Engineer: The target is a putative transcriptional regulator from Paucilactobacillus, with this sequence: MEKIPEEFKGLLGKPELQLGIGDVAAVTGVSQSQLRYWESKNYINSIKNDENKNRKYSLKTVVEVHLIKDYLDEGFTLPASVKKMQQRKEFLSFLRKVVVDRFEELTQVDGQPAIDLGPLDGQPMQHIFAILAGQEIILRLLPAK

The binder is a helical minibinder of 74 residues, starting from: EKLTGEQVFNELEIIRLFLHVAFKYAIRKGIATEEDYKEAKEYFSKKFYNYLKNPKDTSVFDDLEDLVKKLYSN

Modelled complex:
Amino acid sequence: MEKIPEEFKGLLGKPELQLGIGDVAAVTGVSQSQLRYWESKNYINSIKNDENKNRKYSLKTVVEVHLIKDYLDEGFTLPASVKKMQQRKEFLSFLRKVVVDRFEELTQVDGQPAIDLGPLDGQPMQHIFAILAGQEIILRLLPAK
Amino acid sequence: EKLTGEQVFNELEIIRLFLHVAFKYAIRKGIATEEDYKEAKEYFSKKFYNYLKNPKDTSVFDDLEDLVKKLYSN
Repeated sequence: MEKIPEEFKGLLGKPELQLGIGDVAAVTGVSQSQLRYWESKNYINSIKNDENKNRKYSLKTVVEVHLIKDYLDEGFTLPASVKKMQQRKEFLSFLRKVVVDRFEELTQVDGQPAIDLGPLDGQPMQHIFAILAGQEIILRLLPAK
Repeated sequence: EKLTGEQVFNELEIIRLFLHVAFKYAIRKGIATEEDYKEAKEYFSKKFYNYLKNPKDTSVFDDLEDLVKKLYSN
């Protein structure tokens, strides 16, 4: 007999990992009325859905709800909690762009694990490699493979 | 076949978000500890690295499902 809560089965079995508002409330401990209020204030957003389905929420949104609740539990006001969550979201968006723009390949340099970070600006045949040397990352400029 | 930076970020993000949601819920319910969460993050980081080396081996995603089953097997 499976021991997985129903709300987690919904997460595992859906390609886009989406939850309905009842499942979000159950997972986060934030009531449905609070979630609706937060959405009405644009503190969180449902997935834009042009179909006839009920509103769905991404895993990113579930984490946002968790963060807001955690800040509320620390004693911050709701607006301050939302701002703190949004600042984290902005930082992660910047990291995403770094990875998307620079990651080209997982490879090896001199037998050490390395990530090819792509060309040095203006030098398409010279790539920057981030090389894991023991516990440290070193950077080397090497010819493109 | 190799993964693009977008695929790497998006698929790692799915694993990260899923672990976050699963463990925050499990910790709130007393089923897991913060140390369990730390160990899971370490395990899946290593497993994801292996996936990057061989994208045809998608077992990291099966392991994620198995972890949830073990969390709620009590």

Where does it sit?

Analyst: On a mostly helical target surface, where hydrophobic residues such as Phe8, Leu12, Val63 and Val99 lie among charged ones such as Lys60 and Arg96. The binder's first helix makes most of the contacts. All structures and binding effects here are computed predictions, not laboratory measurements. Each mutant is compared with the parent sequence, meaning the best design so far.

Engineer: What does A22L+V68A do, in helices 1 and 3?

Analyst: It is predicted to destabilize the complex greatly. In the parent sequence, Ala22 just grazes target Phe8, while Val68 rests against target Ile4 and Leu12. The mutant cannot be placed reliably, so crowding by the leucine and lost packing at position 68 are only possibilities.

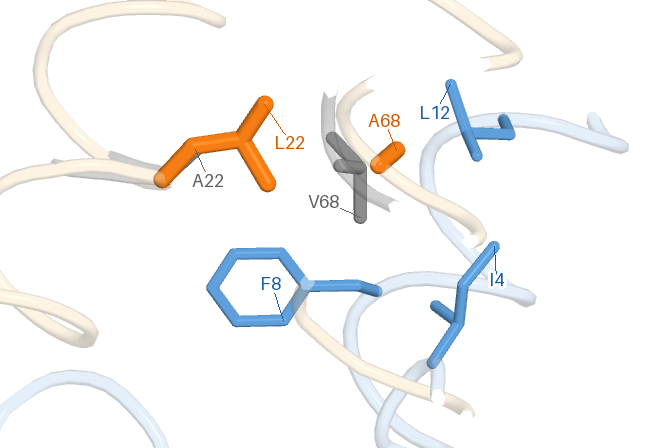
A22L+V68A laid onto the earlier pose, with old side chains gray, new ones orange, and target Ile4, Phe8 and Leu12 blue. Throughout, dashed lines are the polar contacts of just the one model drawn; the text goes by what most predictions agree on, which may be fewer bonds.

Engineer: And H20V+R28Q, both in helix 1?

Analyst: Predicted stability is essentially unchanged, and the parent sequence stays. Binder His20 lies against target Val63, and binder Arg28 hydrogen-bonds to the backbone of target Val27. The mutant docks differently, its valine and glutamine only brushing target Val100 and Glu104, so the tie says little about what the original contacts are worth.

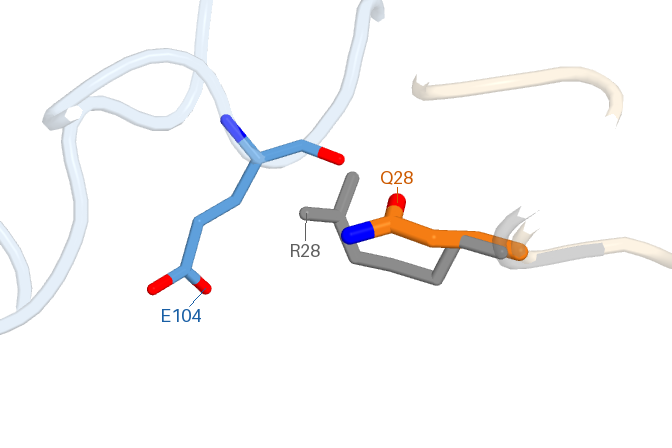
R28Q near target Glu104, with the old binder laid onto the new pose.

Engineer: How about A22M+R28K+Y49H+Y72F, spread over all three helices?

Analyst: This mutant is predicted to destabilize the complex. It alters the side chain bonded to the target backbone, along with binder Tyr49 on target Leu106 and binder Tyr72 on target Lys3 and Ile4. It also enlarges position 22 again. No dependable pose emerges, and no single change can be blamed.

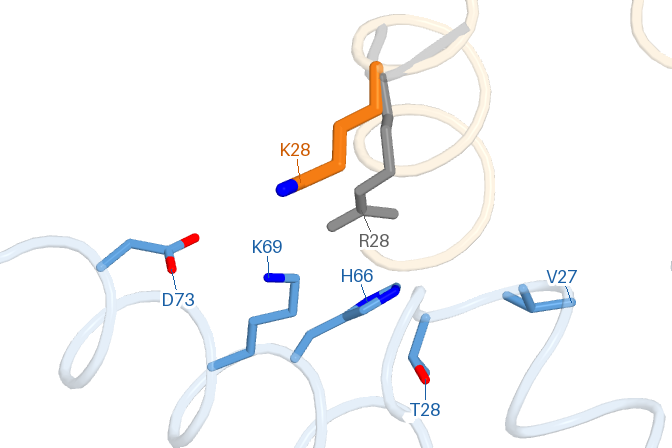
R28K laid onto the earlier pose, near target Val27, Thr28 and His66.

Engineer: What about L17D+F18L, midway along helix 1?

Analyst: The pair is predicted to stabilize the complex, and this mutant becomes the parent sequence. Binder Leu17 touches target Lys60 and Val63, whereas the aspartate touches target Leu59 and Val63. Binder Leu18 keeps the phenylalanine's contact with target Leu11 and adds target Leu59. Elsewhere, binder Glu13 gains a salt bridge to target Lys60, and binder Tyr72 leaves target Ile4. Extra negative charge near the lysine may help, or the smaller leucine may fit better, but the two effects are not separated.

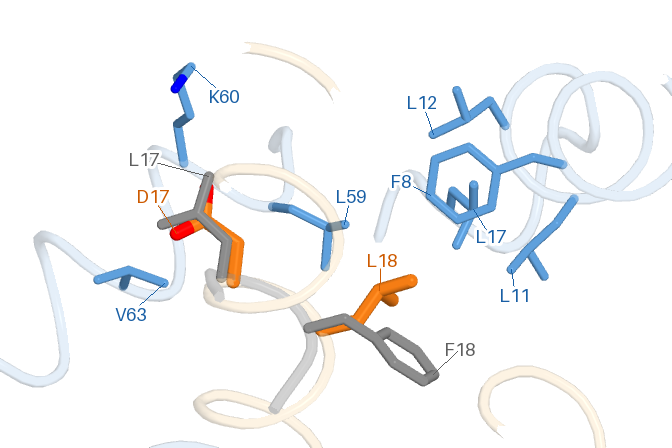
L17D+F18L with target Leu11, Leu59, Lys60 and Val63.

Engineer: And K24I+R28G, toward the end of that helix?

Analyst: Destabilization is predicted. Binder Lys24 lies along target His66, and binder Arg28 now only skims the target from Ala26 to Gly29. The mutant has no trustworthy placement. Two long, positive side chains are gone and glycine tends to loosen helices, either of which might matter.

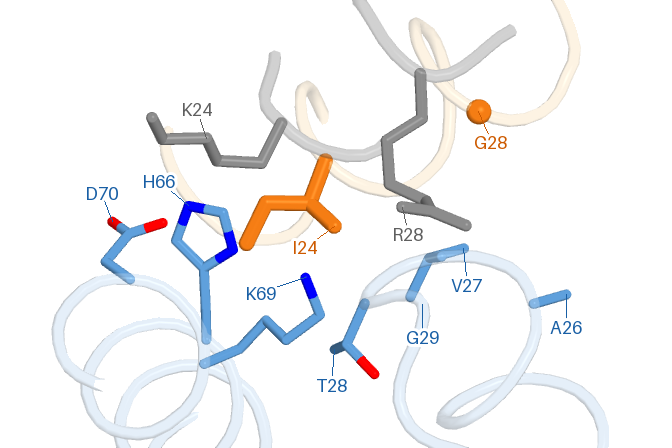
K24I+R28G with target Ala26, Val27, His66 and Asp70.

Engineer: What happens with E13D+V21I+R28F+L52Y?

Analyst: These changes are predicted to destabilize the complex severely, leaving its arrangement uncertain. Aspartate may be too short to keep binder Glu13's bridge to target Lys60, and isoleucine may crowd the spot where binder Val21 meets target Leu59 and Val62. The two new aromatic rings replace residues with only marginal contacts, and their role is unclear.

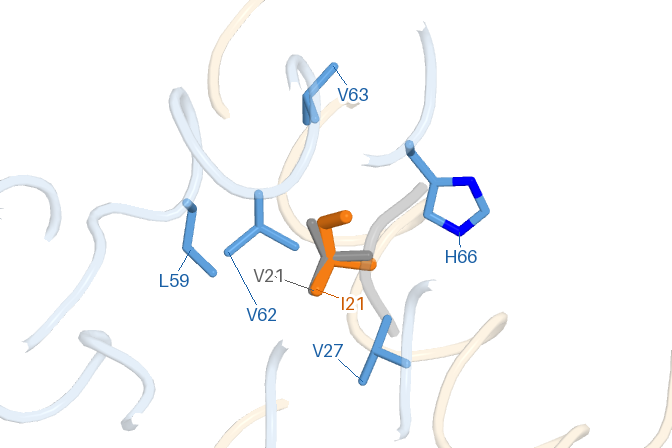
V21I among target Leu59, Val62, Val63 and His66.

Engineer: How does N10D+Y72F fare, in helices 1 and 3?

Analyst: It is predicted to stabilize the complex greatly, and both changes enter the parent sequence. Binder Asn10's hydrogen bond to target Arg96 becomes a salt bridge with aspartate, which adds charge at nearly the same size. Binder Tyr72 has no steady partner, but phenylalanine settles against target Ile4 and Phe8, plausibly because a ring without a hydroxyl is easier to bury. Binder Phe9, Leu18 and Leu64 also gain contacts with target Leu95, Phe8 and Leu12, respectively. Y72F appears in an earlier, unfavorable mutant too, so it does not guarantee a gain.

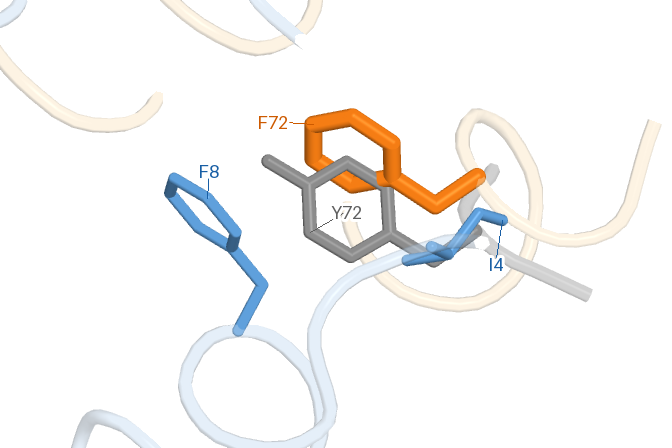
Y72F beside target Ile4 and Phe8.

Engineer: And G5I+L52V, in helices 1 and 2?

Analyst: The prediction is a destabilized complex. Binder Gly5 hardly reaches the target, while isoleucine presses on target Val100 and Phe103. Position 52 loses its faint touch on target Leu106. The binder shifts, and despite some new packing, its Glu6 loses a salt bridge to target Arg96, and its Lys2 and Val8 leave target Glu105 and Phe103. Added bulk may displace more useful contacts than it creates.

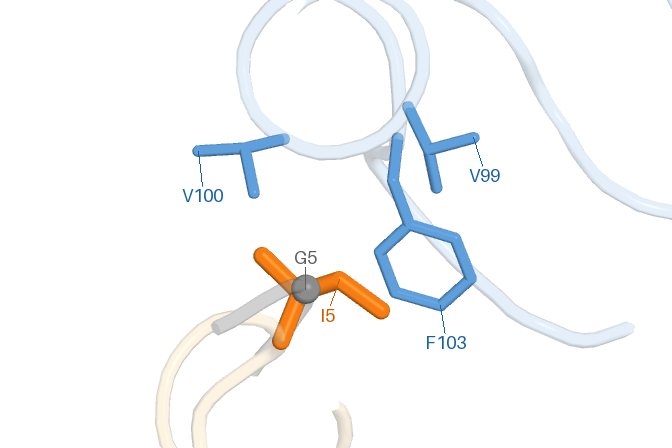
G5I with target Val99, Val100 and Phe103.

Engineer: What does F9E+K24E do?

Analyst: It is predicted to destabilize the complex. In the parent sequence, Phe9 sits against target Leu95, Arg96 and Val99, and Lys24 touches target His66 and pairs with target Asp70. The mutant adopts another pose, with its Glu9 bridging to target Arg88 and its Glu24 scarcely reaching target Val100. Glutamate probably suits neither the ring's largely hydrophobic patch nor a place beside an aspartate.

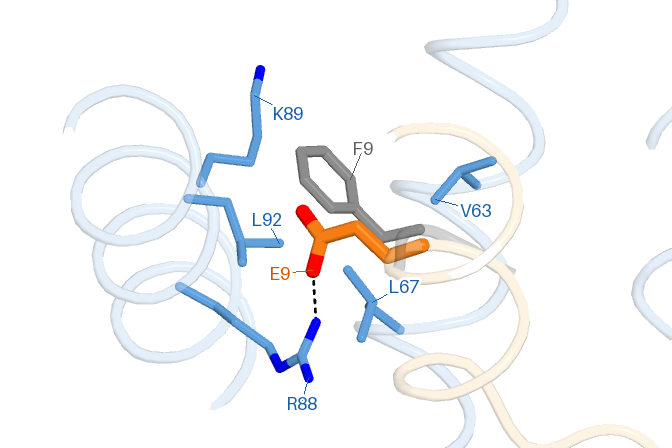
F9E near target Val63, Leu67, Arg88 and Leu92, with the old binder laid onto the new pose.

Engineer: And E6M+L64G, in helices 1 and 3?

Analyst: This pair is also expected to destabilize the complex. The binder docks differently, trading its Glu6 bridge to target Arg96 for methionine packing against target Leu67 and Arg88. Glycine gives up binder Leu64's contact with target Leu12. The lost charge pair or a more flexible helix 3 could be responsible.

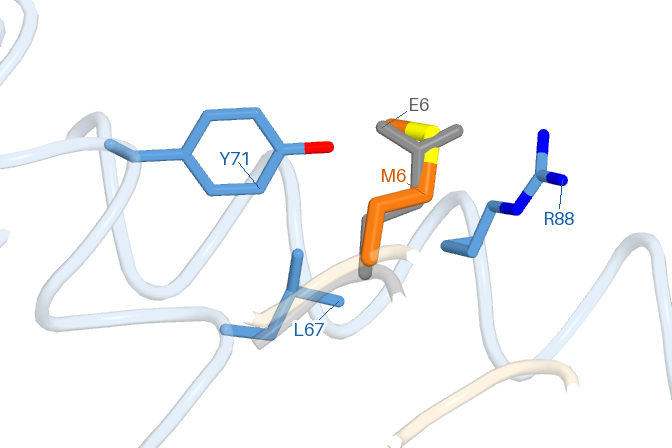
E6M near target Leu67, Tyr71 and Arg88, with the old binder laid onto the new pose.

Engineer: What about H20E+V21L+E65Y+F72Y?

Analyst: Together they are predicted to destabilize the complex. Binder His20 contacts target Val63 and His66, while the glutamate hydrogen-bonds to that histidine but sits near target Asp70, where repulsion is plausible. As the pose slides, binder Leu21 trades target Phe8 and Leu59 for Val27 and Val63. Binder position 65 moves from target Leu12 to Phe8 and Leu11, and position 72 from target Ile4 and Phe8 to Val27. The new contacts apparently do not compensate.

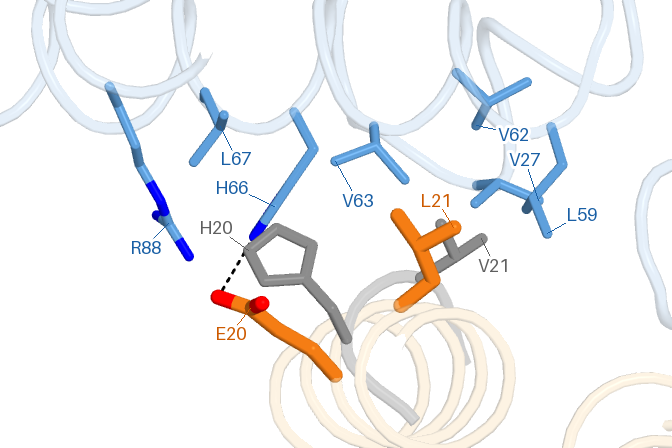
H20E+V21L with target Val27, Val62, Val63 and His66.

Engineer: And D10W+F72A?

Analyst: A large destabilization is predicted, with no reliable pose. Tryptophan cannot reproduce binder Asp10's salt bridge to target Arg96, and alanine is probably too small to cover target Ile4 and Phe8 as binder Phe72 does.

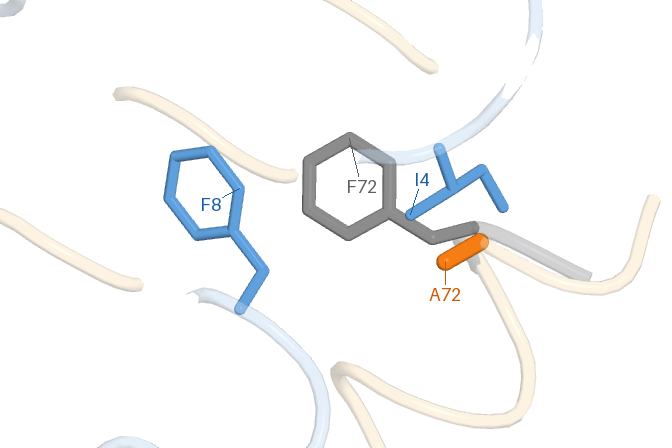
F72A laid onto the earlier pose, beside target Ile4 and Phe8.

Engineer: How does L3S+L18F+K53G+K69R come out?

Analyst: It is predicted to destabilize the complex sharply. Binder Leu18 nestles among target Phe8, Leu11 and Leu59, where restoring phenylalanine might cause crowding. Binder Lys53 and Lys69 lean on target Leu106 and Lys9, respectively, while binder Leu3, in a loop, only grazes the target. Without a credible mutant pose, the cause stays open.

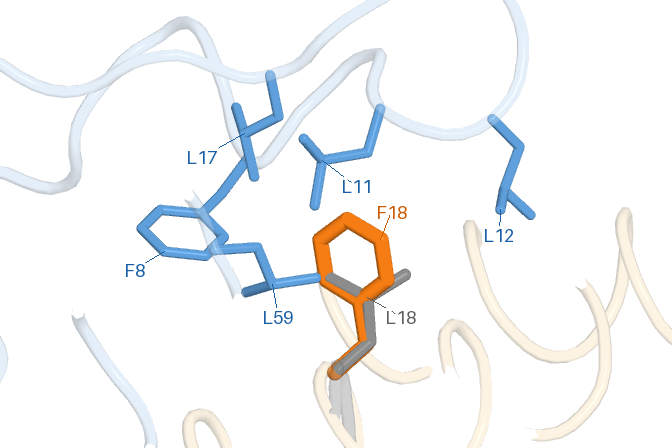
L18F laid onto the earlier pose, among target Phe8, Leu11 and Leu59.

Engineer: What about R16D+H20F+L64Q+F72M, in helices 1 and 3?

Analyst: This combination is predicted to stabilize the complex and is carried forward as the parent sequence. Binder Arg16 sits near target Arg88, so aspartate removes a likely repulsion, although it makes no steady contact itself. Binder Phe20 keeps the histidine's contacts with target Val63 and His66 and extends to target Leu67. The binder's flexible Met72 holds target Ile4 and Phe8 while reaching target Val27. Better charge balance and wider hydrophobic coverage may outweigh the losses, as binder Gln64 leaves target Leu12 and binder Val21 leaves target His66.

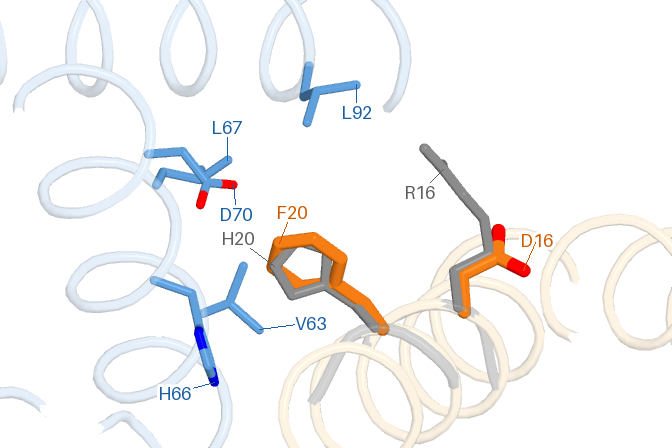
R16D+H20F with target Val63, His66, Leu67 and Asp70.

Engineer: And D10G+E13A+K53L+F61E?

Analyst: The complex is predicted to be strongly destabilized, and the binder cannot be placed with confidence. Its Asp10 and Glu13, which bridge to target Arg96 and Lys60, are both removed, and a charge replaces binder Phe61, which lies on target Leu12. These look more costly than changing binder Lys53, now only lightly touching target Leu106.

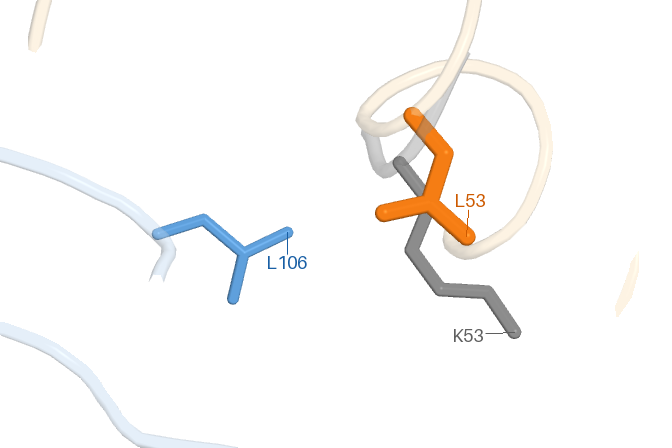
K53L beside target Leu106.

Engineer: What does D10T+F20L+V21L+F61M do?

Analyst: It too is predicted to destabilize the complex greatly. In a different pose, binder Thr10 hydrogen-bonds to target Arg88, replacing the bridge to target Arg96. Binder positions 20 and 21 abandon the surface around target Val62 and Val63 for that around target Val100, and binder Met61 loses target Leu12. Even changes that stay hydrophobic may help unseat a binder when a charge pair goes with them.

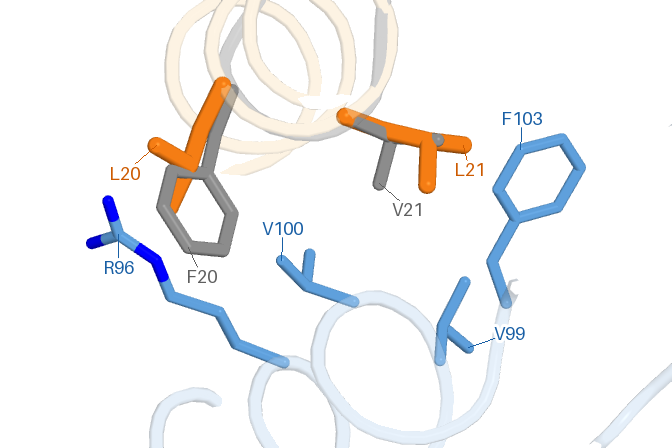
F20L+V21L near target Val100 and Phe103, with the old binder laid onto the new pose.

Engineer: And R28H+D62M?

Analyst: These changes are expected to destabilize the complex. Binder Arg28 hydrogen-bonds to the backbone of target Ala26 and Val27, whereas the shorter histidine merely rests against that alanine. Binder position 62 loses a slight touch on target Leu12. Binder Phe20 also leaves target Val63 and Leu67, and binder Lys24 loses target Asp70, suggesting that arginine helps seat this end of the helix in this pose.

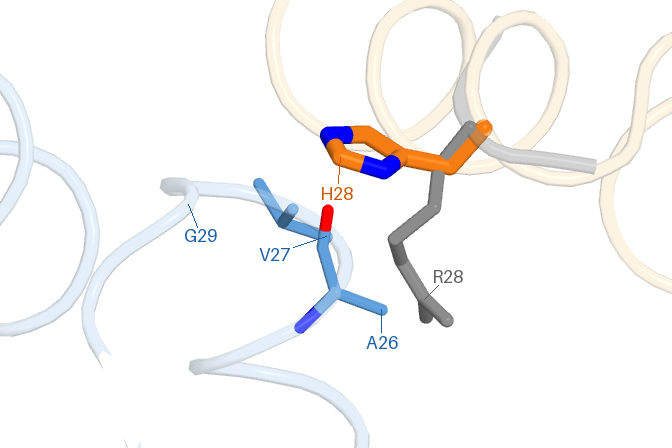
R28H near target Ala26, Val27 and Gly29, with the old binder laid onto the new pose.

Engineer: What about F9G+D10K, early in helix 1?

Analyst: That mutant is predicted to destabilize the complex severely. Glycine retains only a trace of binder Phe9's packing against target Leu95, Arg96 and Val99. Binder Lys10 finds no steady partner, and its charge presumably disfavors the aspartate's place beside target Arg96. Binder Glu6 also loses its bridge to that arginine, although binder Glu13 now touches it.

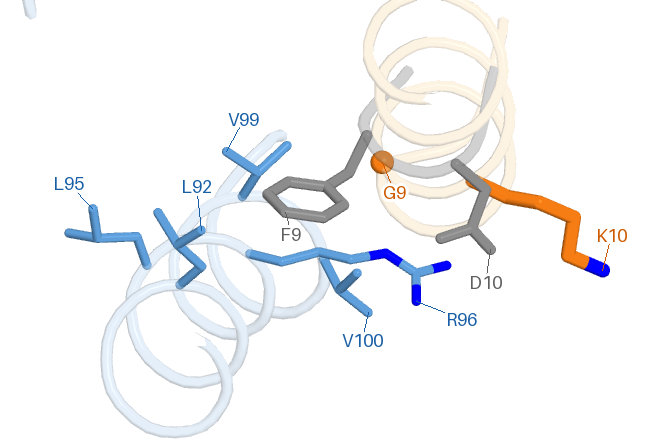
F9G+D10K with target Leu95, Arg96 and Val99.

Engineer: Which design is best overall?

Analyst: The one carrying N10D+R16D+L17D+F18L+H20F+L64Q+Y72M. Relative to the start, it is predicted to stabilize the complex greatly, and its interface is modelled with confidence. Its sequence is: EKLTGEQVFDELEIIDDLLFVAFKYAIRKGIATEEDYKEAKEYFSKKFYNYLKNPKDTSVFDDQEDLVKKLMSN

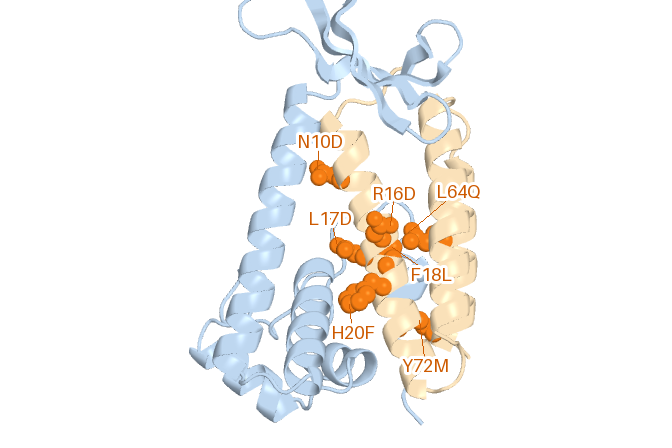
The whole final complex, with the target pale blue, the binder pale orange, and side chains that differ from the start as orange spheres.

Engineer: So what does this target want from a binder?

Analyst: The changes come in groups, so preferences at single positions are inferences. The predictions favor a first helix with acids facing the target's basic residues: binder Glu6 and Asp10 at target Arg96, and binder Glu13 at target Lys60, with binder Asp17 nearby. Farther along, they favor long, positive side chains, with binder Lys24 reaching target Asp70 and binder Arg28 reaching the target backbone.

For hydrophobic packing, they favor aromatic rings at binder positions 9 and 20, over target Val99 and Val63, and the binder's compact Leu18 and Val21 around target Phe8. From helix 3, binder Phe61 covers target Leu12 and binder Val68 meets target Phe8, while methionine or phenylalanine at position 72 suits target Ile4 and Phe8.

The predictions disfavor mutants that strip away the salt bridges, shrink binder positions 9, 68 or 72, or add bulk at 5, 18, 21 or 22. They also lean against a positive charge near target Arg88 or a negative one near target Asp70.